The target is a DNA polymerase beta domain protein region from Cyanophyceae.

Target sequence: MNLEEKRAIVKITTQKLKEYLQDLYQDNLDRVILFGSQARGDAKFYSDIDVAIVLKNDFDFDAEIEKTSQFVADLCLDYDVLINRLFMSTGYYHTHQSALTRNLQQEGILL

Starting minibinder: MTKEERKAELRKEFAEVDTEYTKAFKREYKRFEANPEVYIEEVVSKYGSIEALLKEFSVQLPNAYRLNKRLKEIIREFAALN

Modelled complex:
Amino acid sequence: MNLEEKRAIVKITTQKLKEYLQDLYQDNLDRVILFGSQARGDAKFYSDIDVAIVLKNDFDFDAEIEKTSQFVADLCLDYDVLINRLFMSTGYYHTHQSALTRNLQQEGILL
Amino acid sequence: MTKEERKAELRKEFAEVDTEYTKAFKREYKRFEANPEVYIEEVVSKYGSIEALLKEFSVQLPNAYRLNKRLKEIIREFAALN
Repeated sequence: MNLEEKRAIVKITTQKLKEYLQDLYQDNLDRVILFGSQARGDAKFYSDIDVAIVLKNDFDFDAEIEKTSQFVADLCLDYDVLINRLFMSTGYYHTHQSALTRNLQQEGILL
Repeated sequence: MTKEERKAELRKEFAEVDTEYTKAFKREYKRFEANPEVYIEEVVSKYGSIEALLKEFSVQLPNAYRLNKRLKEIIREFAALN
């Protein structure tokens, strides 16, 4: 498998993840943002997939991680990828000033 | 143990390790980000990925780093069973 084929796998994987999250969270899902090397276009063959999951309502981080864990695990193993996911609120995404939130806003790709 | 039985074990282990990894990352990153002696903004601006952050700051994010590495090992073992 070459790098172009890997990029296609990443695109399929992120689409499946977004569809799952849309079904799970419905109107509570504000957006899903691809960031990191995949968003910049400098990913290597084995680079992770970094996503930010933005939810409108307050949430328990541990609960949302546990809720999505099995689907993400199966997706990673089925497609030979590693997904890093971070949950944040809409308010946090727009107002919190950190290196991470600036990166999401400057380089992030809306999925 | 059959290949399918081993794959099922790896799916379960991956989900458990992924949960532990993601919680450790959030806990350790939040503690780390509050430390003014670390130039995290420079690293994230330069590389802009969680993988790059783990590599550069593995000492400050020790459980997240270790667990991320285990996830990669599970992925490799699972792929070898195909």

All the structures and binding outcomes here are computed, and none has been measured.

## Mutant 1

Q: In the binder's first helix, Arg11 forms salt bridges with target Asp74 and Asp78, while Phe14 rests on target Ala73, Cys76 and Leu77. Are isoleucine in place of Arg11 and leucine in place of Phe14 a gain or a loss?

A: A large predicted loss, so the starting design remains the baseline. No reliable bound pose emerges. Losing the charge, the ring or both could be responsible.

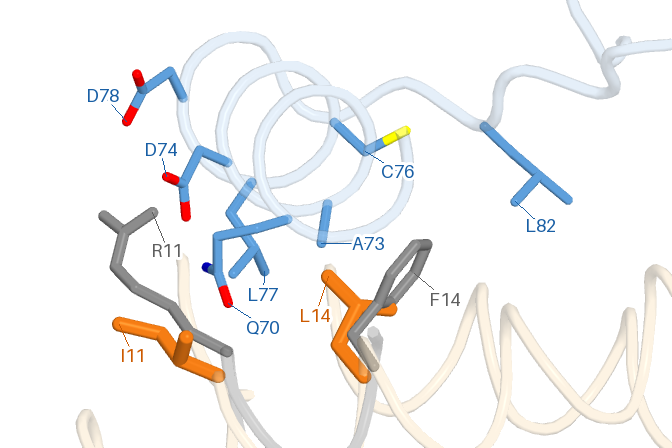
Isoleucine at 11 and leucine at 14 near target Ala73, Asp74, Leu77 and Asp78, with old side chains gray, new ones orange and target residues blue. Each close-up shows one of several predicted models, with close polar atoms joined by dashes; the text follows the consensus of the predictions, so the two can differ.

## Mutant 2

Q: Binder Tyr21 hydrogen-bonds to target Asn84, and Leu71, in helix 4, touches target Leu82. What would you anticipate from arginine in place of Tyr21 and methionine in place of Leu71?

A: Essentially no predicted change. Both replacements keep those contacts, which may explain the tolerance, although hydrogen bonds to target Ser69 and Asp50 disappear elsewhere.

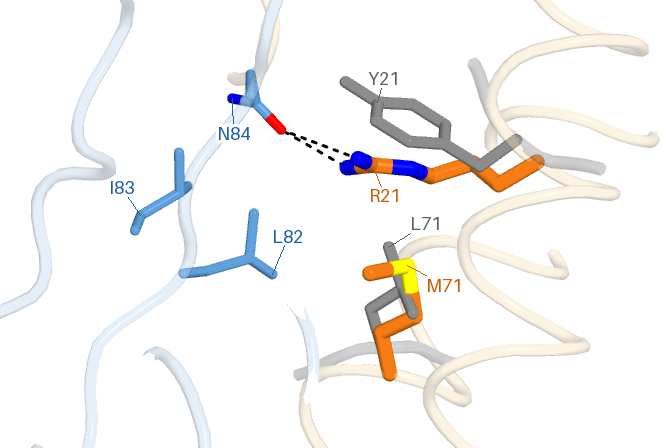
Arginine at 21 and methionine at 71 by target Leu82 and Asn84.

## Mutant 3

Q: Binder Ala15 contacts target Ser69 and Gln70. Glu51, in helix 3, hydrogen-bonds to the backbone of target Asp48 despite their like charges. True or false: serine in place of Ala15 and arginine in place of Glu51 change binding very little.

A: True, as modelled. Serine hydrogen-bonds to both of alanine's partners, and arginine forms a salt bridge with Asp48. Contacts lost elsewhere may offset these additions.

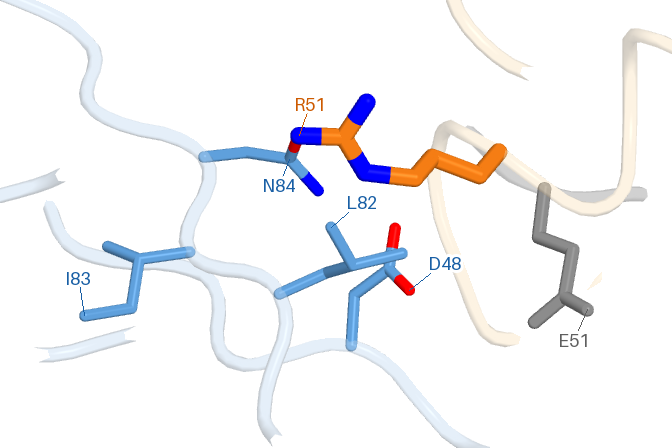
Arginine at 51 near target Asp48, Leu82 and Asn84, with the old binder overlaid on the new pose.

## Mutant 4

Q: Binder Thr19 touches target Ile65 and hydrogen-bonds to Ser69, while the binder's loop residue Ser49 only grazes the target. Should histidine in place of Thr19 and glutamine in place of Ser49 go forward?

A: They are optional, as predicted binding holds steady. Histidine loses the Ser69 bond, while glutamine gains bonds to target Ser37 and Arg40, possibly an even trade. The baseline stays.

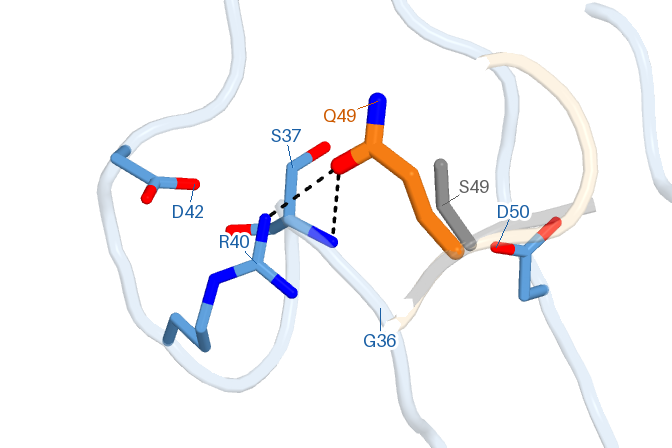
Glutamine at 49 beside target Gly36, Ser37 and Arg40.

## Mutant 5

Q: Binder Leu10 brushes target Leu77, and Ile75, in helix 4, lies against target Asp80 and Leu82. Is binding enhanced by tyrosine in place of Leu10 and valine in place of Ile75?

A: No, it is predicted to be essentially unaltered. Tyrosine remains peripheral, and the shorter valine keeps only Asp80, suggesting that this particular Leu82 contact is dispensable.

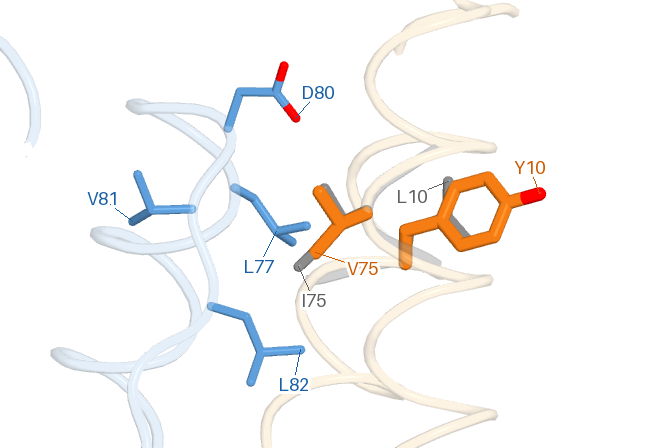
Tyrosine at 10 and valine at 75 near target Leu77, Asp80 and Leu82.

## Mutant 6

Q: Binder Tyr21 bonds to target Asn84, while Ile40, in a binder loop, has no lasting contact. How would glutamine in place of Tyr21 and tyrosine in place of Ile40 change engagement?

A: Modelled engagement stays about the same. Neither newcomer holds onto the target, so the Asn84 bond seems to contribute little.

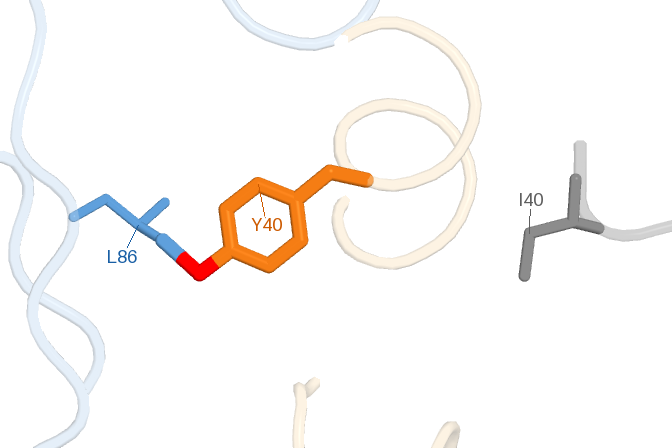
Tyrosine at 40 with target Leu86, the old binder superposed on the new pose.

## Mutant 7

Q: Binder Arg11 pairs with target Asp74 and Asp78, whereas Tyr29, further along helix 1, makes no steady contact. Are histidine in place of Arg11 and valine in place of Tyr29 a gain or a loss?

A: A predicted loss. Histidine hydrogen-bonds to target Gln70 and Asp74 but forms neither salt bridge. A shorter, mostly neutral side chain probably suits this acidic patch less well, though valine may also contribute.

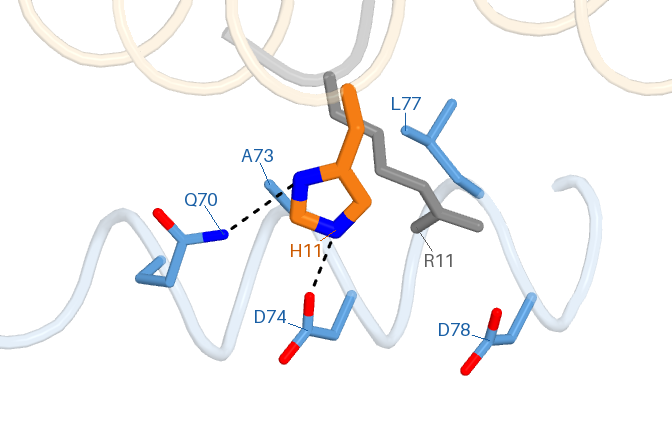
Histidine at 11 facing target Gln70, Asp74, Leu77 and Asp78.

## Mutant 8

Q: Binder Phe25, in helix 1, sits on target Leu86, and Phe78, in helix 4, on target Leu77. What would you expect from tryptophan in place of each?

A: A steep predicted decline. Both tryptophans keep their leucine partners, but binder Arg11 loses its bridge to target Asp78. The larger rings may disturb the fit, although the contacts hardly explain so big a drop.

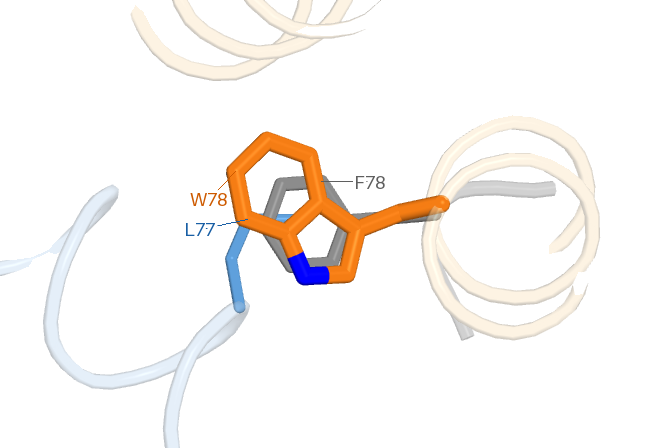
Tryptophan at 78 against target Leu77.

## Mutant 9

Q: Binder Leu10 skims target Leu77, and Glu51 contacts target Asp48. True or false: phenylalanine in place of Leu10 and lysine in place of Glu51 make little difference.

A: False; predicted binding deteriorates. Phenylalanine stays marginal, lysine finds no stable partner, and binder Lys72 loses its salt bridge to Asp48. A positive charge near an aspartate does not guarantee a pairing.

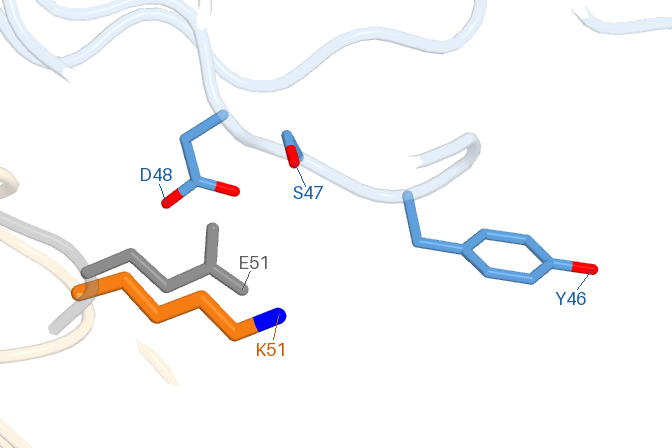
Lysine at 51 near target Tyr46, Ser47 and Asp48.

## Mutant 10

Q: Binder Ala15 meets target Ser69 and Gln70, and Glu51 meets target Asp48. Should asparagine in place of Ala15 and arginine in place of Glu51 go forward?

A: No, they are predicted to undermine binding. Asparagine hydrogen-bonds to Ser69 and Gln70, but arginine now scarcely reaches Asp48. Since the same arginine was tolerated alongside serine at 15, asparagine may be too bulky here.

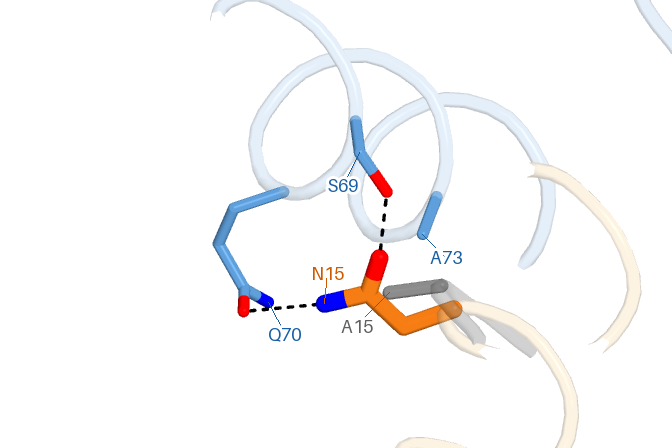
Asparagine at 15 beside target Ser69, Gln70 and Ala73.

## Mutant 11

Q: Binder Phe14 covers target Ala73, Cys76 and Leu77, while Glu51 sits close to the like-charged target Asp48. Is binding enhanced by tyrosine in place of Phe14 and serine in place of Glu51?

A: Yes, in the prediction, and both mutations enter the baseline. Tyrosine keeps the same hydrophobic contacts. Serine hydrogen-bonds to Asp48 without a like charge, though binder Lys72 loses its bridge there. The contacts don't reveal which mutation helps.

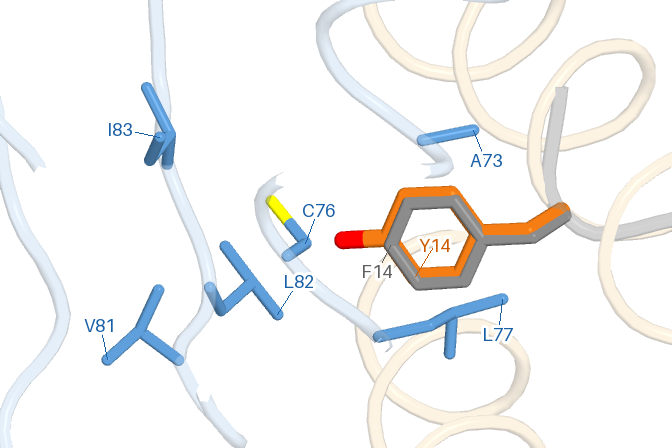
Tyrosine at 14 over target Ala73, Cys76 and Leu77.

## Mutant 12

Q: Binder Leu10 and Leu71 lightly touch target Leu77 and Leu82, respectively. How would phenylalanine in place of Leu10 and tyrosine in place of Leu71 change engagement?

A: Predicted engagement weakens sharply, with no dependable pose. Phenylalanine at 10 allowed a pose before, so suspicion falls on tyrosine, whose rigid ring may fit poorly where flexible methionine was tolerated.

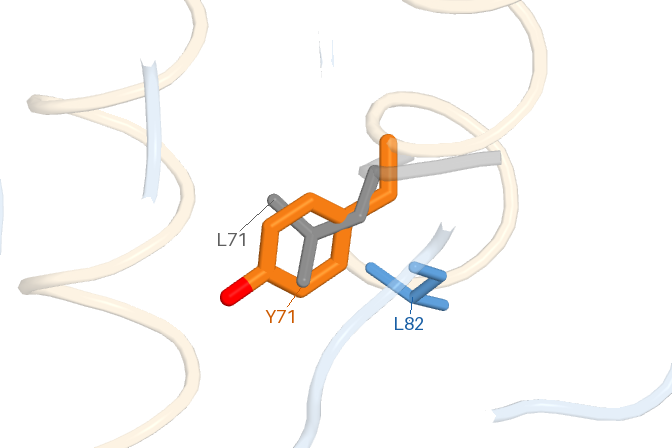
Tyrosine at 71 near target Leu82.

## Mutant 13

Q: Binder Ser51 hydrogen-bonds to target Asp48, and Asn68, in helix 4, just reaches target Asp48, Leu82 and Asn84. Are glutamate in place of Ser51 and histidine in place of Asn68 a gain or a loss?

A: A predicted gain, and both join the baseline. Glutamate regains its original contacts, while histidine bonds to Asp48 and leans on Leu82. Binder Lys72 recovers its salt bridge and bonds to the backbone of target Tyr46. This fuller network plausibly outweighs the like-charge repulsion.

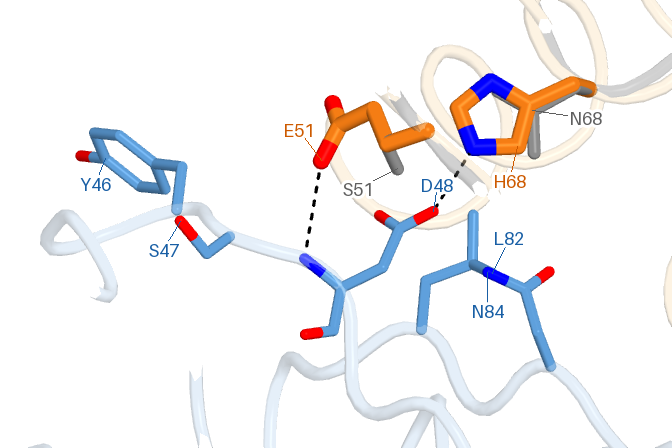
Glutamate at 51 and histidine at 68 around target Tyr46, Asp48 and Leu82.

## Mutant 14

Q: Binder Thr22 touches target Ile65, and the backbone of Tyr47, in helix 2, bonds to target Arg40. What would you anticipate from asparagine in place of Thr22 and leucine in place of Tyr47?

A: A predicted improvement, so both are carried forward. Asparagine reaches target Phe61 as well as Ile65, while leucine only grazes Arg40. Binder Lys26 gains a salt bridge to target Asp62, and binder Glu41 settles against target Ser98 and Arg102. Other contacts lapse, so a modest reseating may be responsible.

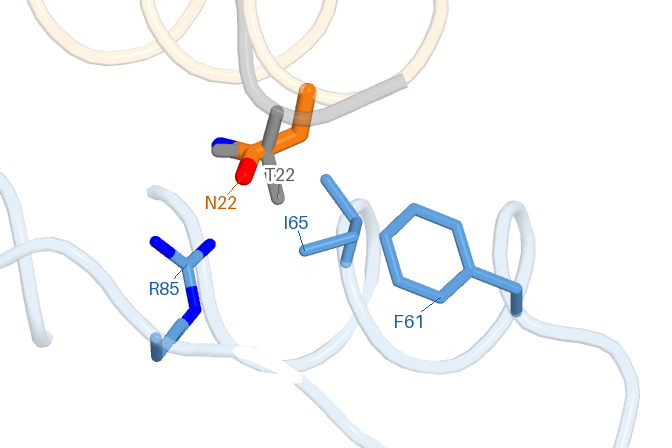
Asparagine at 22 beside target Phe61 and Ile65.

## Mutant 15

Q: Binder Leu10 lies at the edge of target Leu77, and Tyr14 covers target Ala73, Cys76 and Leu77. True or false: lysine in place of Leu10 and phenylalanine in place of Tyr14 change little.

A: False; modelled binding worsens. Lysine remains peripheral, and phenylalanine even adds target Leu82, so these contacts don't explain the decline. With mutant 11, it hints that tyrosine is preferred, though lysine could be the cause.

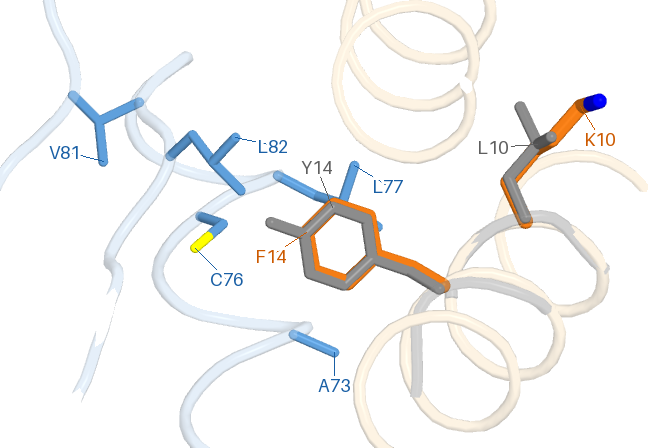
Lysine at 10 and phenylalanine at 14 near target Ala73, Cys76, Leu77 and Leu82.

## Mutant 16

Q: Binder Arg11 bridges target Asp74 and Asp78, and Tyr21 bonds to target Asn84. Should methionine in place of each go forward?

A: No, expected binding falls. Methionine at 11 touches target Asp74 and Leu77 but cannot form salt bridges, and methionine at 21 hardly meets Asn84. As that bond was expendable earlier, the lost charge is the likelier cause.

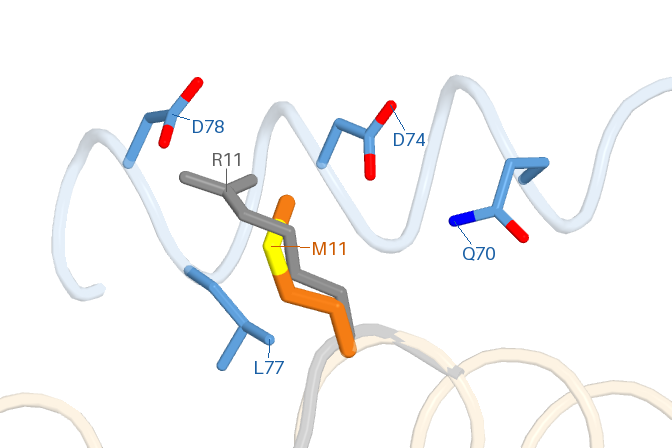
Methionine at 11 by target Asp74, Leu77 and Asp78.

## Mutant 17

Q: Binder Glu41, in helix 2, contacts target Ser98 and Ala99 and pairs with Arg102. Binder Ala79, in helix 4, brushes target Asp80. Is binding enhanced by aspartate in place of Glu41 and asparagine in place of Ala79?

A: No, it is predicted to diminish. Asparagine rests on Asp80. Aspartate keeps the salt bridge but loses the Ser98 contact and a hydrogen bond to Ala99's backbone, suggesting that reach matters along with charge.

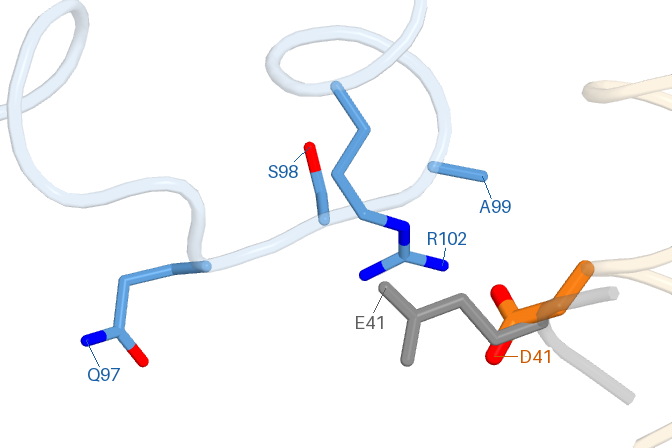
Aspartate at 41 near target Ser98, Ala99 and Arg102.

## Mutant 18

Q: Binder Thr19 contacts target Ile65 and Ser69, and His68 contacts target Asp48 and Leu82. How would isoleucine in place of Thr19 and asparagine in place of His68 change engagement?

A: Predicted engagement is about unchanged, and the baseline stands. Isoleucine trades a hydrogen bond for broader packing on target Ile65, Glu66 and Ser69, while asparagine makes only glancing contacts. The effects may cancel, or both may be small.

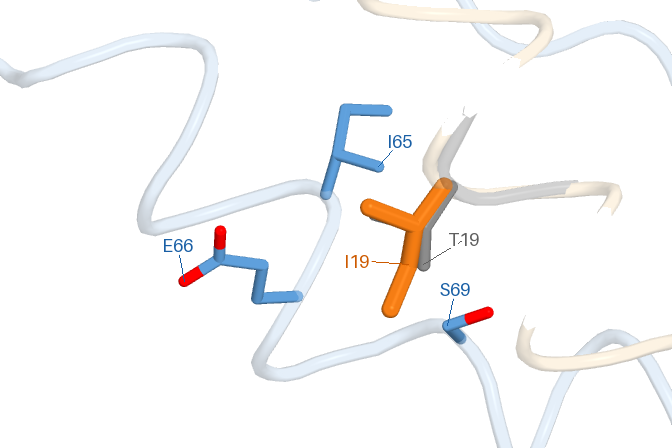
Isoleucine at 19 against target Ile65, Glu66 and Ser69.

## What this target wants

The best design is mutant 14, which is predicted to bind far better than the start and has a confidently modelled interface. It differs from the start at Tyr14, Asn22, Leu47 and His68.

Final sequence: MTKEERKAELRKEYAEVDTEYNKAFKREYKRFEANPEVYIEEVVSKLGSIEALLKEFSVQLPNAYRLHKRLKEIIREFAALN

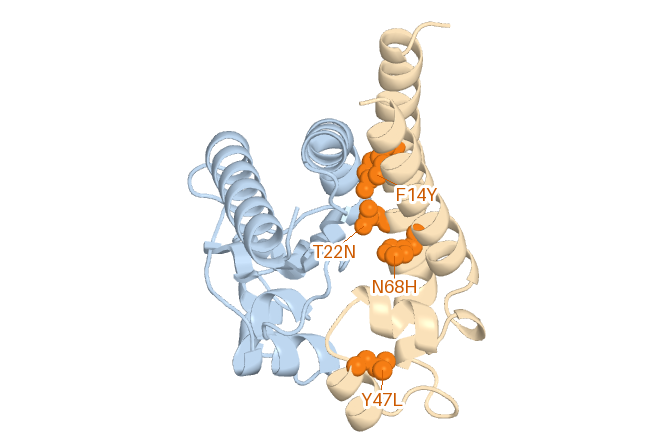
The final complex, with the target pale blue, the binder pale orange and the changed side chains as orange spheres.

The predictions favor a first helix with arginine at 11 for target Asp74 and Asp78, and an aromatic ring at 14, probably tyrosine, over target Ala73, Cys76 and Leu77. They also lean toward a small residue at 15, and toward Asn22 beside target Phe61 and Ile65 in combination with Leu47.

Elsewhere, they favor glutamate's reach at 41 for target Ala99 and Arg102, and binder Glu51, His68 and Lys72 around target Asp48. Binder Asp18 pairing with target Arg85, and Ile50 against target Phe35 and Leu86, persist but were never varied. Positions 19 and 21 appear more forgiving.

The models argue against removing the charge at 11, shortening 41, placing tyrosine at 71, or putting tryptophan at both 25 and 78. Because every mutation was tested with a partner, these preferences for individual positions remain inferences.